The target is ATP synthase subunit delta from the Bacteroidota/Chlorobiota group, possibly a single domain of it.

Target sequence: MFNKINRRYIQALYEDALQHNNLEKVSDDAQFIINTLNDSNELRVFFKSPVIDADKKQKIVKSIFEGRIQKNTLHFILILIQRGREMFIKSIFEDFIIFKNEKNGYINVNVTTAVELNDQEKKNLKAKIDEYSGYNTIPSFSVDNKLIGGFVVKIKDTILDASIKRQLELLKKRFKESDVILN

Starting minibinder sequence: SVRMPKSALSFRLFIQITIAKFFVEEGDMSEEIMRFFNYVKKLFEENIKYIDPEDAKYLKKMLDEIERKLN

The two are predicted to dock like this:
Amino acid sequence: MFNKINRRYIQALYEDALQHNNLEKVSDDAQFIINTLNDSNELRVFFKSPVIDADKKQKIVKSIFEGRIQKNTLHFILILIQRGREMFIKSIFEDFIIFKNEKNGYINVNVTTAVELNDQEKKNLKAKIDEYSGYNTIPSFSVDNKLIGGFVVKIKDTILDASIKRQLELLKKRFKESDVILN
Amino acid sequence: SVRMPKSALSFRLFIQITIAKFFVEEGDMSEEIMRFFNYVKKLFEENIKYIDPEDAKYLKKMLDEIERKLN
């Protein structure tokens, strides 16, 4: 279960990973770091030590992980150390994976298009909606020939998160040439 | 320049050696650090046949660097 301070760090990493379009790679990094901490008692003890300076902890993190994980994952660990949260690194990444999985849970969406899509077009559109939203959508496709082109995406489940709604609105803007309408 | 270890065992050894190197480079020559370094050397020798030869060369180079600083 998240505490409130760790939730802020987790949400910041999630939003940063979306912005850098590397969420899945950052998630792989999180699991890699968790596994590394599980396998190395010495590293766990090192991070939990109150007598080792933050600069020194950052130096060891760079020696171990730089070039082996995403730059924004590395930067996030360095920020945790700078803020005195390094003793929680494992739990923060465990909770990040839970948070990401909750955000990537199945959500039902209605996708209405001006013309019927073939199977490949449906797969391509689902992939774009999933990539932009950060969710694993279950689209129900329908046709409304009254649309002058493009498509409309409606979320069936009201998991109301302002960032989700904003991300779908930004997707609408990116499909402007397709006359995309988000509700 | 940055080498990715090919196995979990190689990476665990890399971390242990990196921590030992860190303390030696900071000038910590305590009996505790010396025992830890000797433990890590023994662990490397016991496991060298179970790790990728390129990883073993890299880890050996790191151990030799630490040993030179201890002289």

All structures and binding outcomes described here were predicted by computer, and none was measured in an experiment.

## Mutant 1: Phe11Val

Phe11Val came out behind the starting design in the prediction. In the binder's first helix, Phe11 had rested against the target's Phe32, Thr36 and Ile64, a mostly nonpolar patch. With valine, the complex could not be modelled reliably. Valine is also hydrophobic, but was probably too short to fill the ring's place. The starting design remained the parent, the design on which the next swap was made.

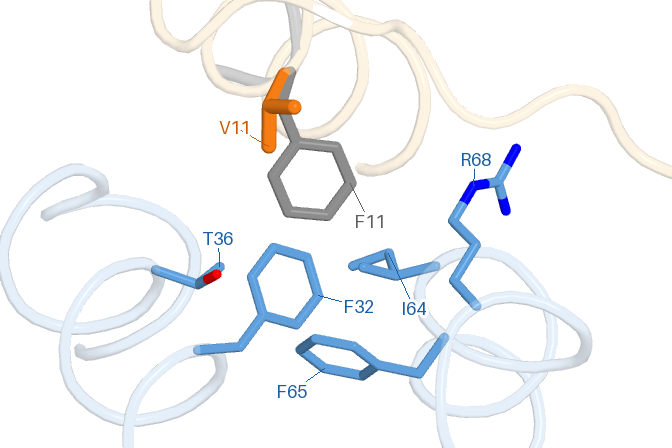
Phe11Val laid onto the parent's pose, with the old side chain in gray, the new one in orange, and target residues Phe32, Thr36, Ile64, Phe65 and Arg68 in blue. In every panel, a dashed line is a polar contact in that particular model; the text goes by what most predictions agree on, which may be fewer bonds.

## Mutant 2: Phe14Tyr

Phe14Tyr was predicted to diminish binding and was dropped. The binder's Phe14, about one helical turn beyond Phe11, had lain against the target's Ile64 and Arg68. Tyrosine adds only a hydroxyl, yet the mutant's placement became uncertain. The site may favor a wholly nonpolar ring, since burying a hydroxyl without a partner is costly.

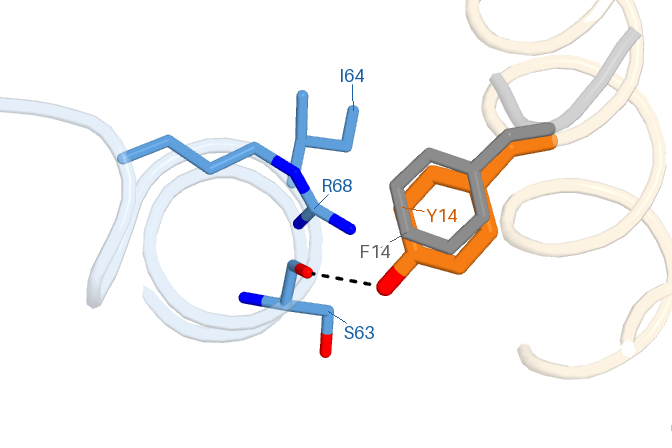
Phe14Tyr beside target residues Ser63, Ile64 and Arg68.

## Mutant 3: Phe22His

Phe22His gave a predicted gain and became the parent. Farther along the first helix, Phe22 had contacted the target's Phe46, Lys56 and Ile60. Histidine kept Ile60, traded the other two for Lys59 and Ser63, and hydrogen-bonded to Ser63. A smaller, polar ring plausibly suited these more polar neighbors.

The fit also shifted elsewhere. The binder's Phe11, Thr18 and Phe23 picked up the target's Phe65, Ile64 and Ile52, respectively, while binder residues Ile19 and Phe36 lost touch with the target's Glu42.

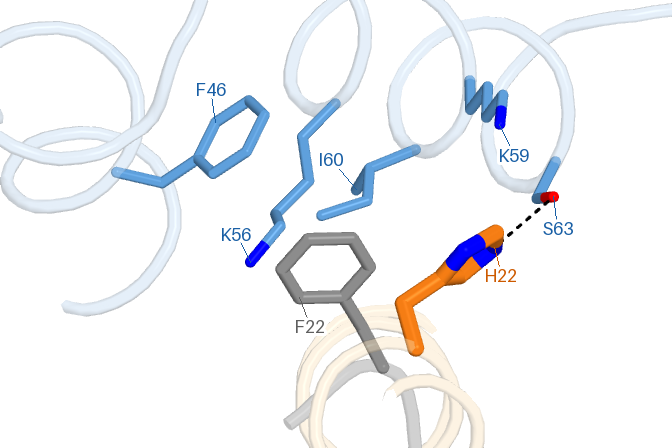
Phe22His among target residues Phe46, Lys56, Lys59, Ile60 and Ser63.

## Mutant 4: Arg3Lys

With Arg3Lys, the design fell behind in the prediction, so the parent stood. Arg3, in the binder's N-terminal loop, had hydrogen-bonded to the target's Arg68 through its backbone. Lysine preserves both that backbone and the positive charge, yet no dependable binding arrangement emerged. The contacts did not explain the loss.

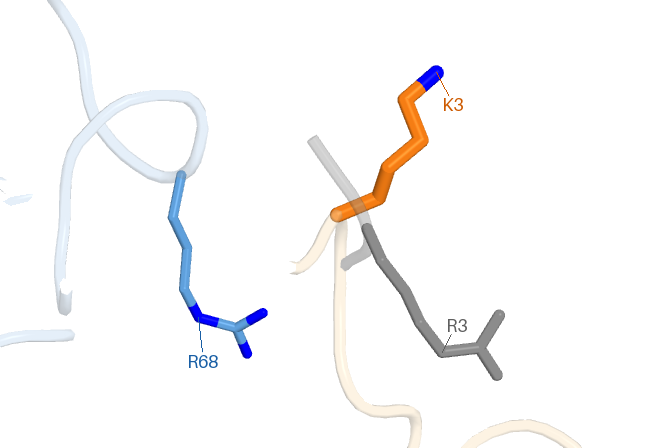
Arg3Lys next to the target's Arg68.

## Mutant 5: Ile15Phe

Ile15Phe brought a large predicted loss and was discarded. The binder's Ile15, in the first helix, had nestled against the target's Leu43 and Ile64, and the mutant could not be positioned with confidence. Both side chains are hydrophobic, so shape was the likely problem: a broad, rigid ring may not have fitted where isoleucine did.

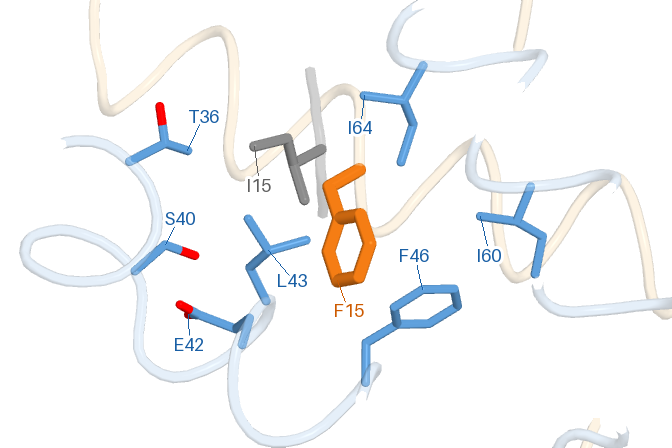
Ile15Phe with nearby target residues including Leu43, Phe46, Ile60 and Ile64.

## Mutant 6: Phe11Tyr + Glu26Gln

Phe11Tyr + Glu26Gln came out far behind in the prediction, and neither swap was kept. In the parent, the binder's Phe11 touched the target's Phe32, Thr36, Ile64, Phe65 and Arg68, while Glu26, later in the same helix, formed a salt bridge with the target's Lys56. The mutant had no trustworthy bound structure. One swap added a hydroxyl at a largely nonpolar site and the other removed a charge, but this mutant alone could not separate their effects.

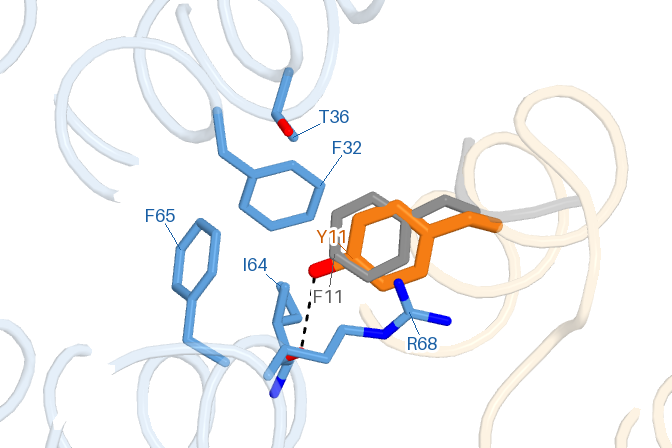
The Phe11Tyr swap amid target residues Phe32, Thr36, Ile64, Phe65 and Arg68.

## Mutant 7: Ala8Val

Ala8Val left predicted binding about the same and was not carried forward. Early in the binder's first helix, Ala8 had only grazed the target's Asp39, and valine made fuller contact with it. A nonpolar group has little to offer a charged carboxylate, which may be why the extra contact brought no clear benefit.

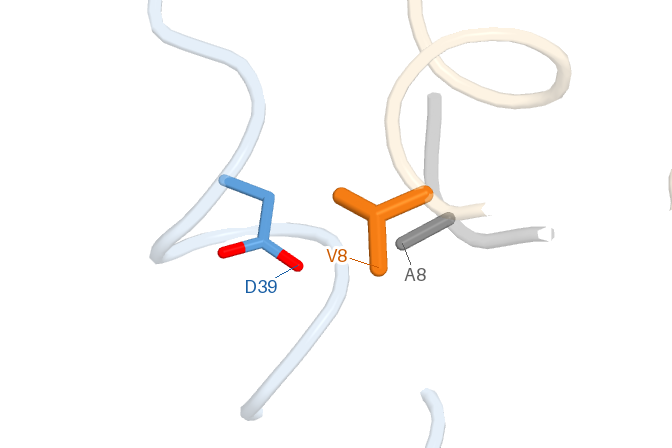
Ala8Val beside the target's Asp39.

## Mutant 8: Arg3Phe + Phe11Gln

Arg3Phe + Phe11Gln was a predicted loss, leaving the parent in place. The binder's Arg3 had made its backbone hydrogen bond to the target's Arg68, and Phe11 had occupied the patch around the target's Phe32, Ile64 and Phe65. The mutant's bound structure was too uncertain to interpret. Polar glutamine in that patch was a plausible cause, though the loop swap could also have contributed.

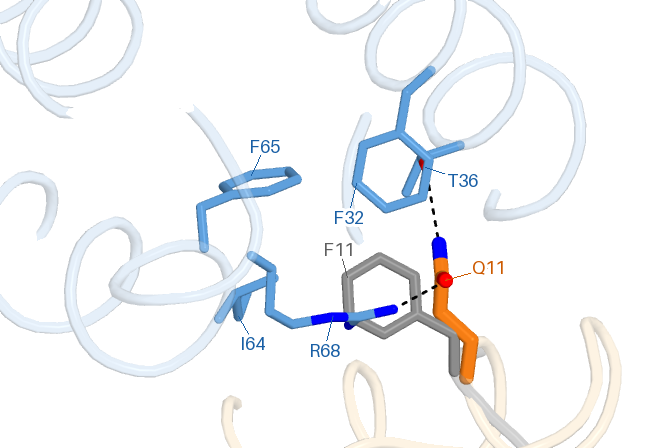
The Phe11Gln swap facing target residues Phe32, Thr36, Ile64, Phe65 and Arg68.

## Mutant 9: Pro5Phe

Pro5Phe was predicted to boost binding, and it joined His22 in the new parent. In the binder's N-terminal loop, proline and phenylalanine alike merely brushed the target's Arg68. The contact gained was elsewhere, as Phe36 in the binder's second helix returned to the target's Glu42. Removing proline may have let the loop settle differently, but the local contacts offered no explanation.

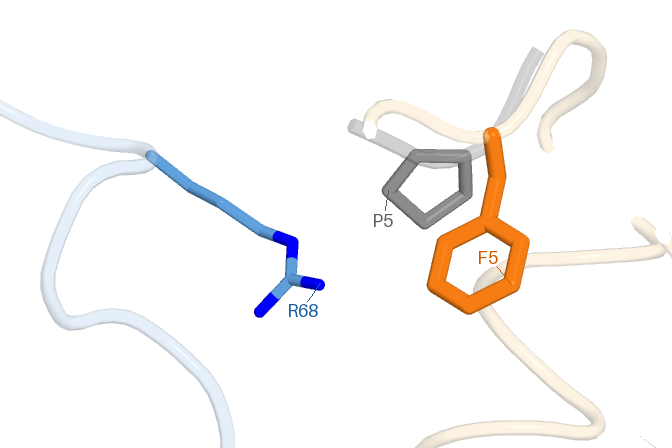
Pro5Phe near the target's Arg68.

## Mutant 10: Phe11Gln

On its own, Phe11Gln was predicted to diminish binding sharply and was rejected. Where the binder's Phe11 had met the target's Phe32, Thr36, Ile64, Phe65 and Arg68, glutamine gave no reliable model of the complex. Together with the valine and tyrosine mutants, this suggested that the site needed both the bulk and the nonpolar character of phenylalanine.

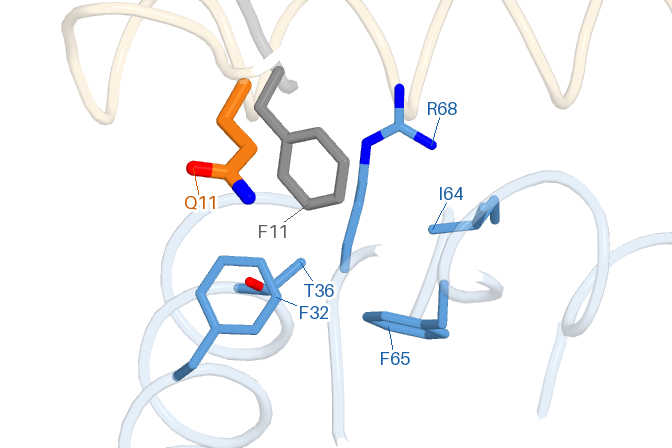
Phe11Gln surrounded by target residues Phe32, Thr36, Ile64, Phe65 and Arg68.

## Mutant 11: Phe14Ser

The prediction put Phe14Ser far behind the parent, which stayed. Serine removed the binder ring that had covered the target's Ile64 and Arg68, and the mode of binding became unclear. Tyrosine had kept the ring and suffered a smaller predicted loss, albeit in an earlier parent. Both results were consistent with a need for a large nonpolar surface here.

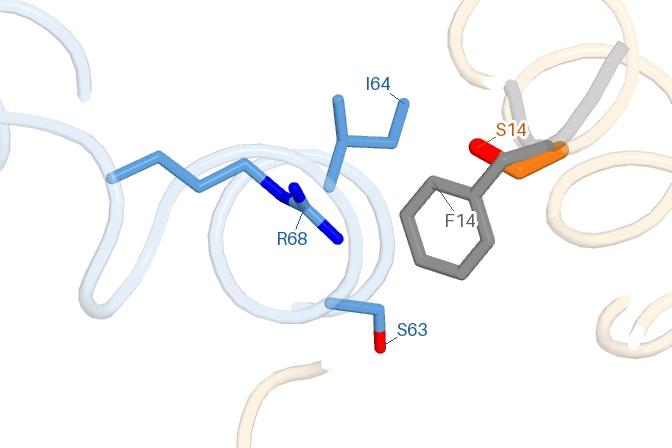
Phe14Ser alongside target residues Ser63, Ile64 and Arg68.

## Mutant 12: Gln16Glu

Gln16Glu led to a steep predicted loss and was set aside. In the binder's first helix, Gln16 had leaned on the target's Glu42 and hydrogen-bonded to it. Glutamate stayed against Glu42 but hydrogen-bonded to the target's Ser40 instead. The swap barely altered shape, so repulsion between two closely placed negative charges was the likely cause.

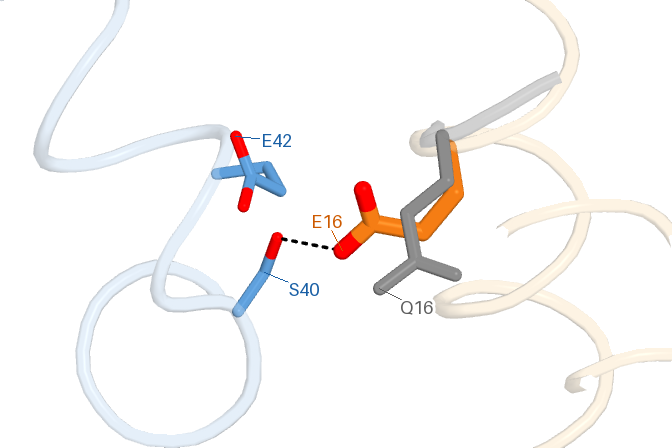
Gln16Glu near target residues Ser40 and Glu42.

## Mutant 13: Gln16Ile

Gln16Ile came out far ahead in the prediction and became the parent. Isoleucine still touched the target's Glu42 but could not hydrogen-bond to it, and the binder's Arg12, one turn earlier, now formed a salt bridge with Glu42. Removing glutamine may have freed the carboxylate for this charged partner.

The predicted gain came despite the loss of the binder's Glu26 salt bridge to the target's Lys56. The binder's Met4 and Phe36 also parted from the target's Arg68 and Glu42, respectively.

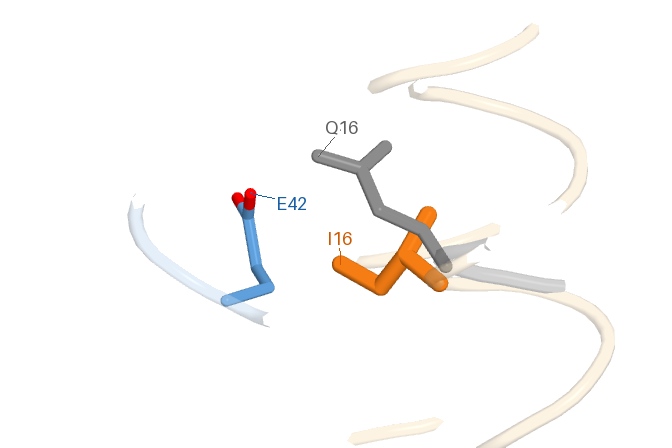
Gln16Ile against the target's Glu42.

## Mutant 14: Arg12Leu

Arg12Leu registered a predicted loss, so arginine was retained. The binder's Arg12 had lain against the target's Ser40 while pairing with its Glu42. Leucine made neither contact and touched the target's Asp39 instead. This supported the idea that a positive charge was useful beside this acidic stretch.

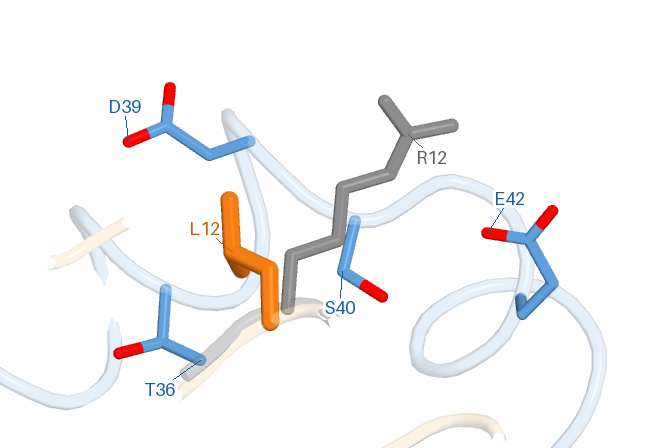
Arg12Leu with target residues Thr36, Asp39, Ser40 and Glu42.

## Mutant 15: Arg3Tyr + Ile16Ala

Arg3Tyr + Ile16Ala came out ahead in the prediction, and both swaps entered the parent. The binder's Tyr3 kept the backbone hydrogen bond to the target's Arg68, and Ala16 still touched the target's Glu42. Elsewhere, the binder's Glu26 regained its salt bridge with the target's Lys56, and Tyr39 in the binder's second helix reached Glu42.

Alanine may have made room around Glu42, and tyrosine removed a positive charge near Arg68. Neither swap was tried alone, so the credit belonged to the pair.

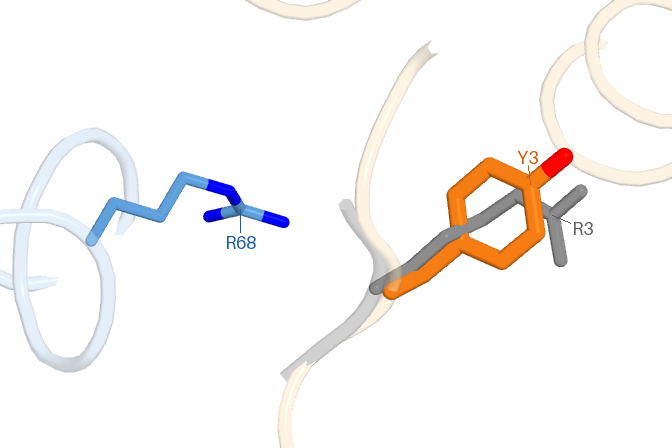
The Arg3Tyr swap beside the target's Arg68.

## Mutant 16: Glu26Gln

Glu26Gln made no appreciable difference to predicted binding, and glutamate stayed. The binder's salt bridge to the target's Lys56 gave way to a hydrogen bond and close contact with the same lysine, apparently an adequate substitute. In hindsight, this pointed to Phe11Tyr as the likelier cause of the predicted loss in mutant 6, although the parents differed.

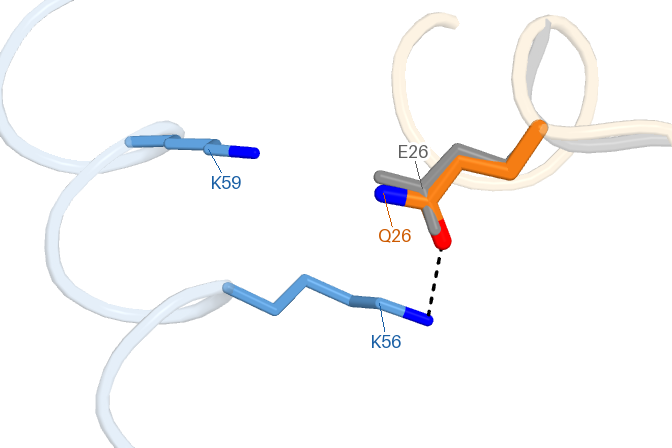
Glu26Gln near target residues Lys56 and Lys59.

## Mutant 17: Ile19Val

Ile19Val finished about level with the parent in the prediction and was not adopted. At this position in the binder's first helix, both side chains rested on the target's Phe46. Valine is one carbon smaller but similarly branched and nonpolar, which seemed sufficient to preserve the contact.

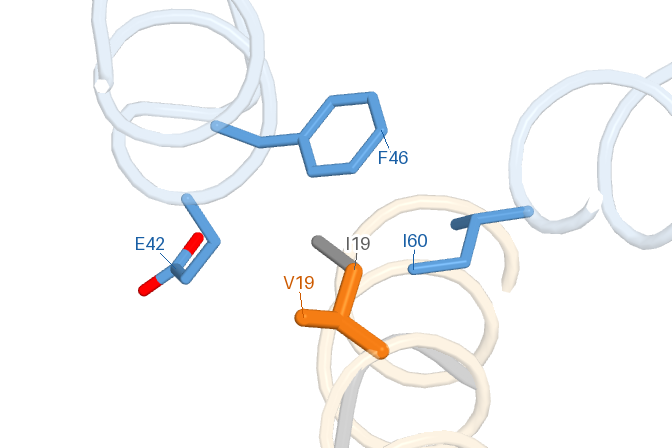
Ile19Val among target residues Glu42, Phe46 and Ile60.

## The best design and what the target wants

The best design was mutant 15, which differed from the start by Arg3Tyr + Pro5Phe + Gln16Ala + Phe22His. It came out far ahead of the starting design in the prediction, with a confidently modelled interface.

Final sequence: SVYMFKSALSFRLFIAITIAKHFVEEGDMSEEIMRFFNYVKKLFEENIKYIDPEDAKYLKKMLDEIERKLN

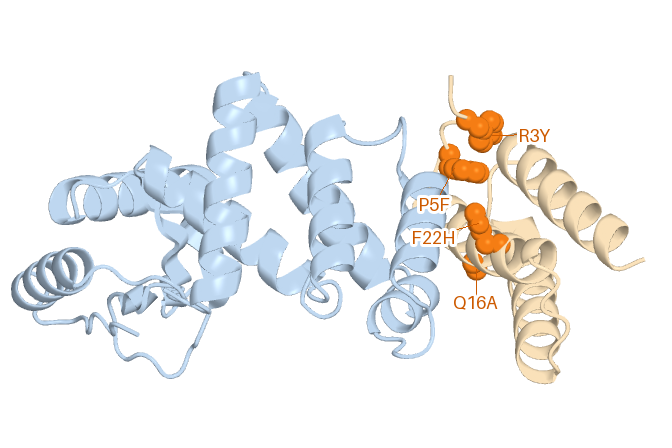
The whole final complex, with the target in pale blue, the binder in pale orange and the side chains that differ from the start as orange spheres.

The predictions favored a hydrophobic core on the binder's first helix, with Phe11, Phe14 and Ile15 gathered around the target's Ile64. Smaller or more polar replacements at 11 and 14 were disfavored, as was a bulky ring at 15. Binder position 19, against the target's Phe46, accepted isoleucine or valine.

Around that core, the predictions favored matched polar partners: the binder's His22 for the target's Ser63, and glutamate or glutamine at binder position 26 for the target's Lys56. The target's Glu42 was best served by the binder's Arg12, with a nonpolar residue at 16 and a hydrogen bond from Tyr39. The binder's loop held the target's Arg68 through a backbone hydrogen bond and fared best with Tyr3 and Phe5, though for less clear reasons.

Above all, the predictions argued against disturbing the three core residues or placing a negative charge beside the target's Glu42.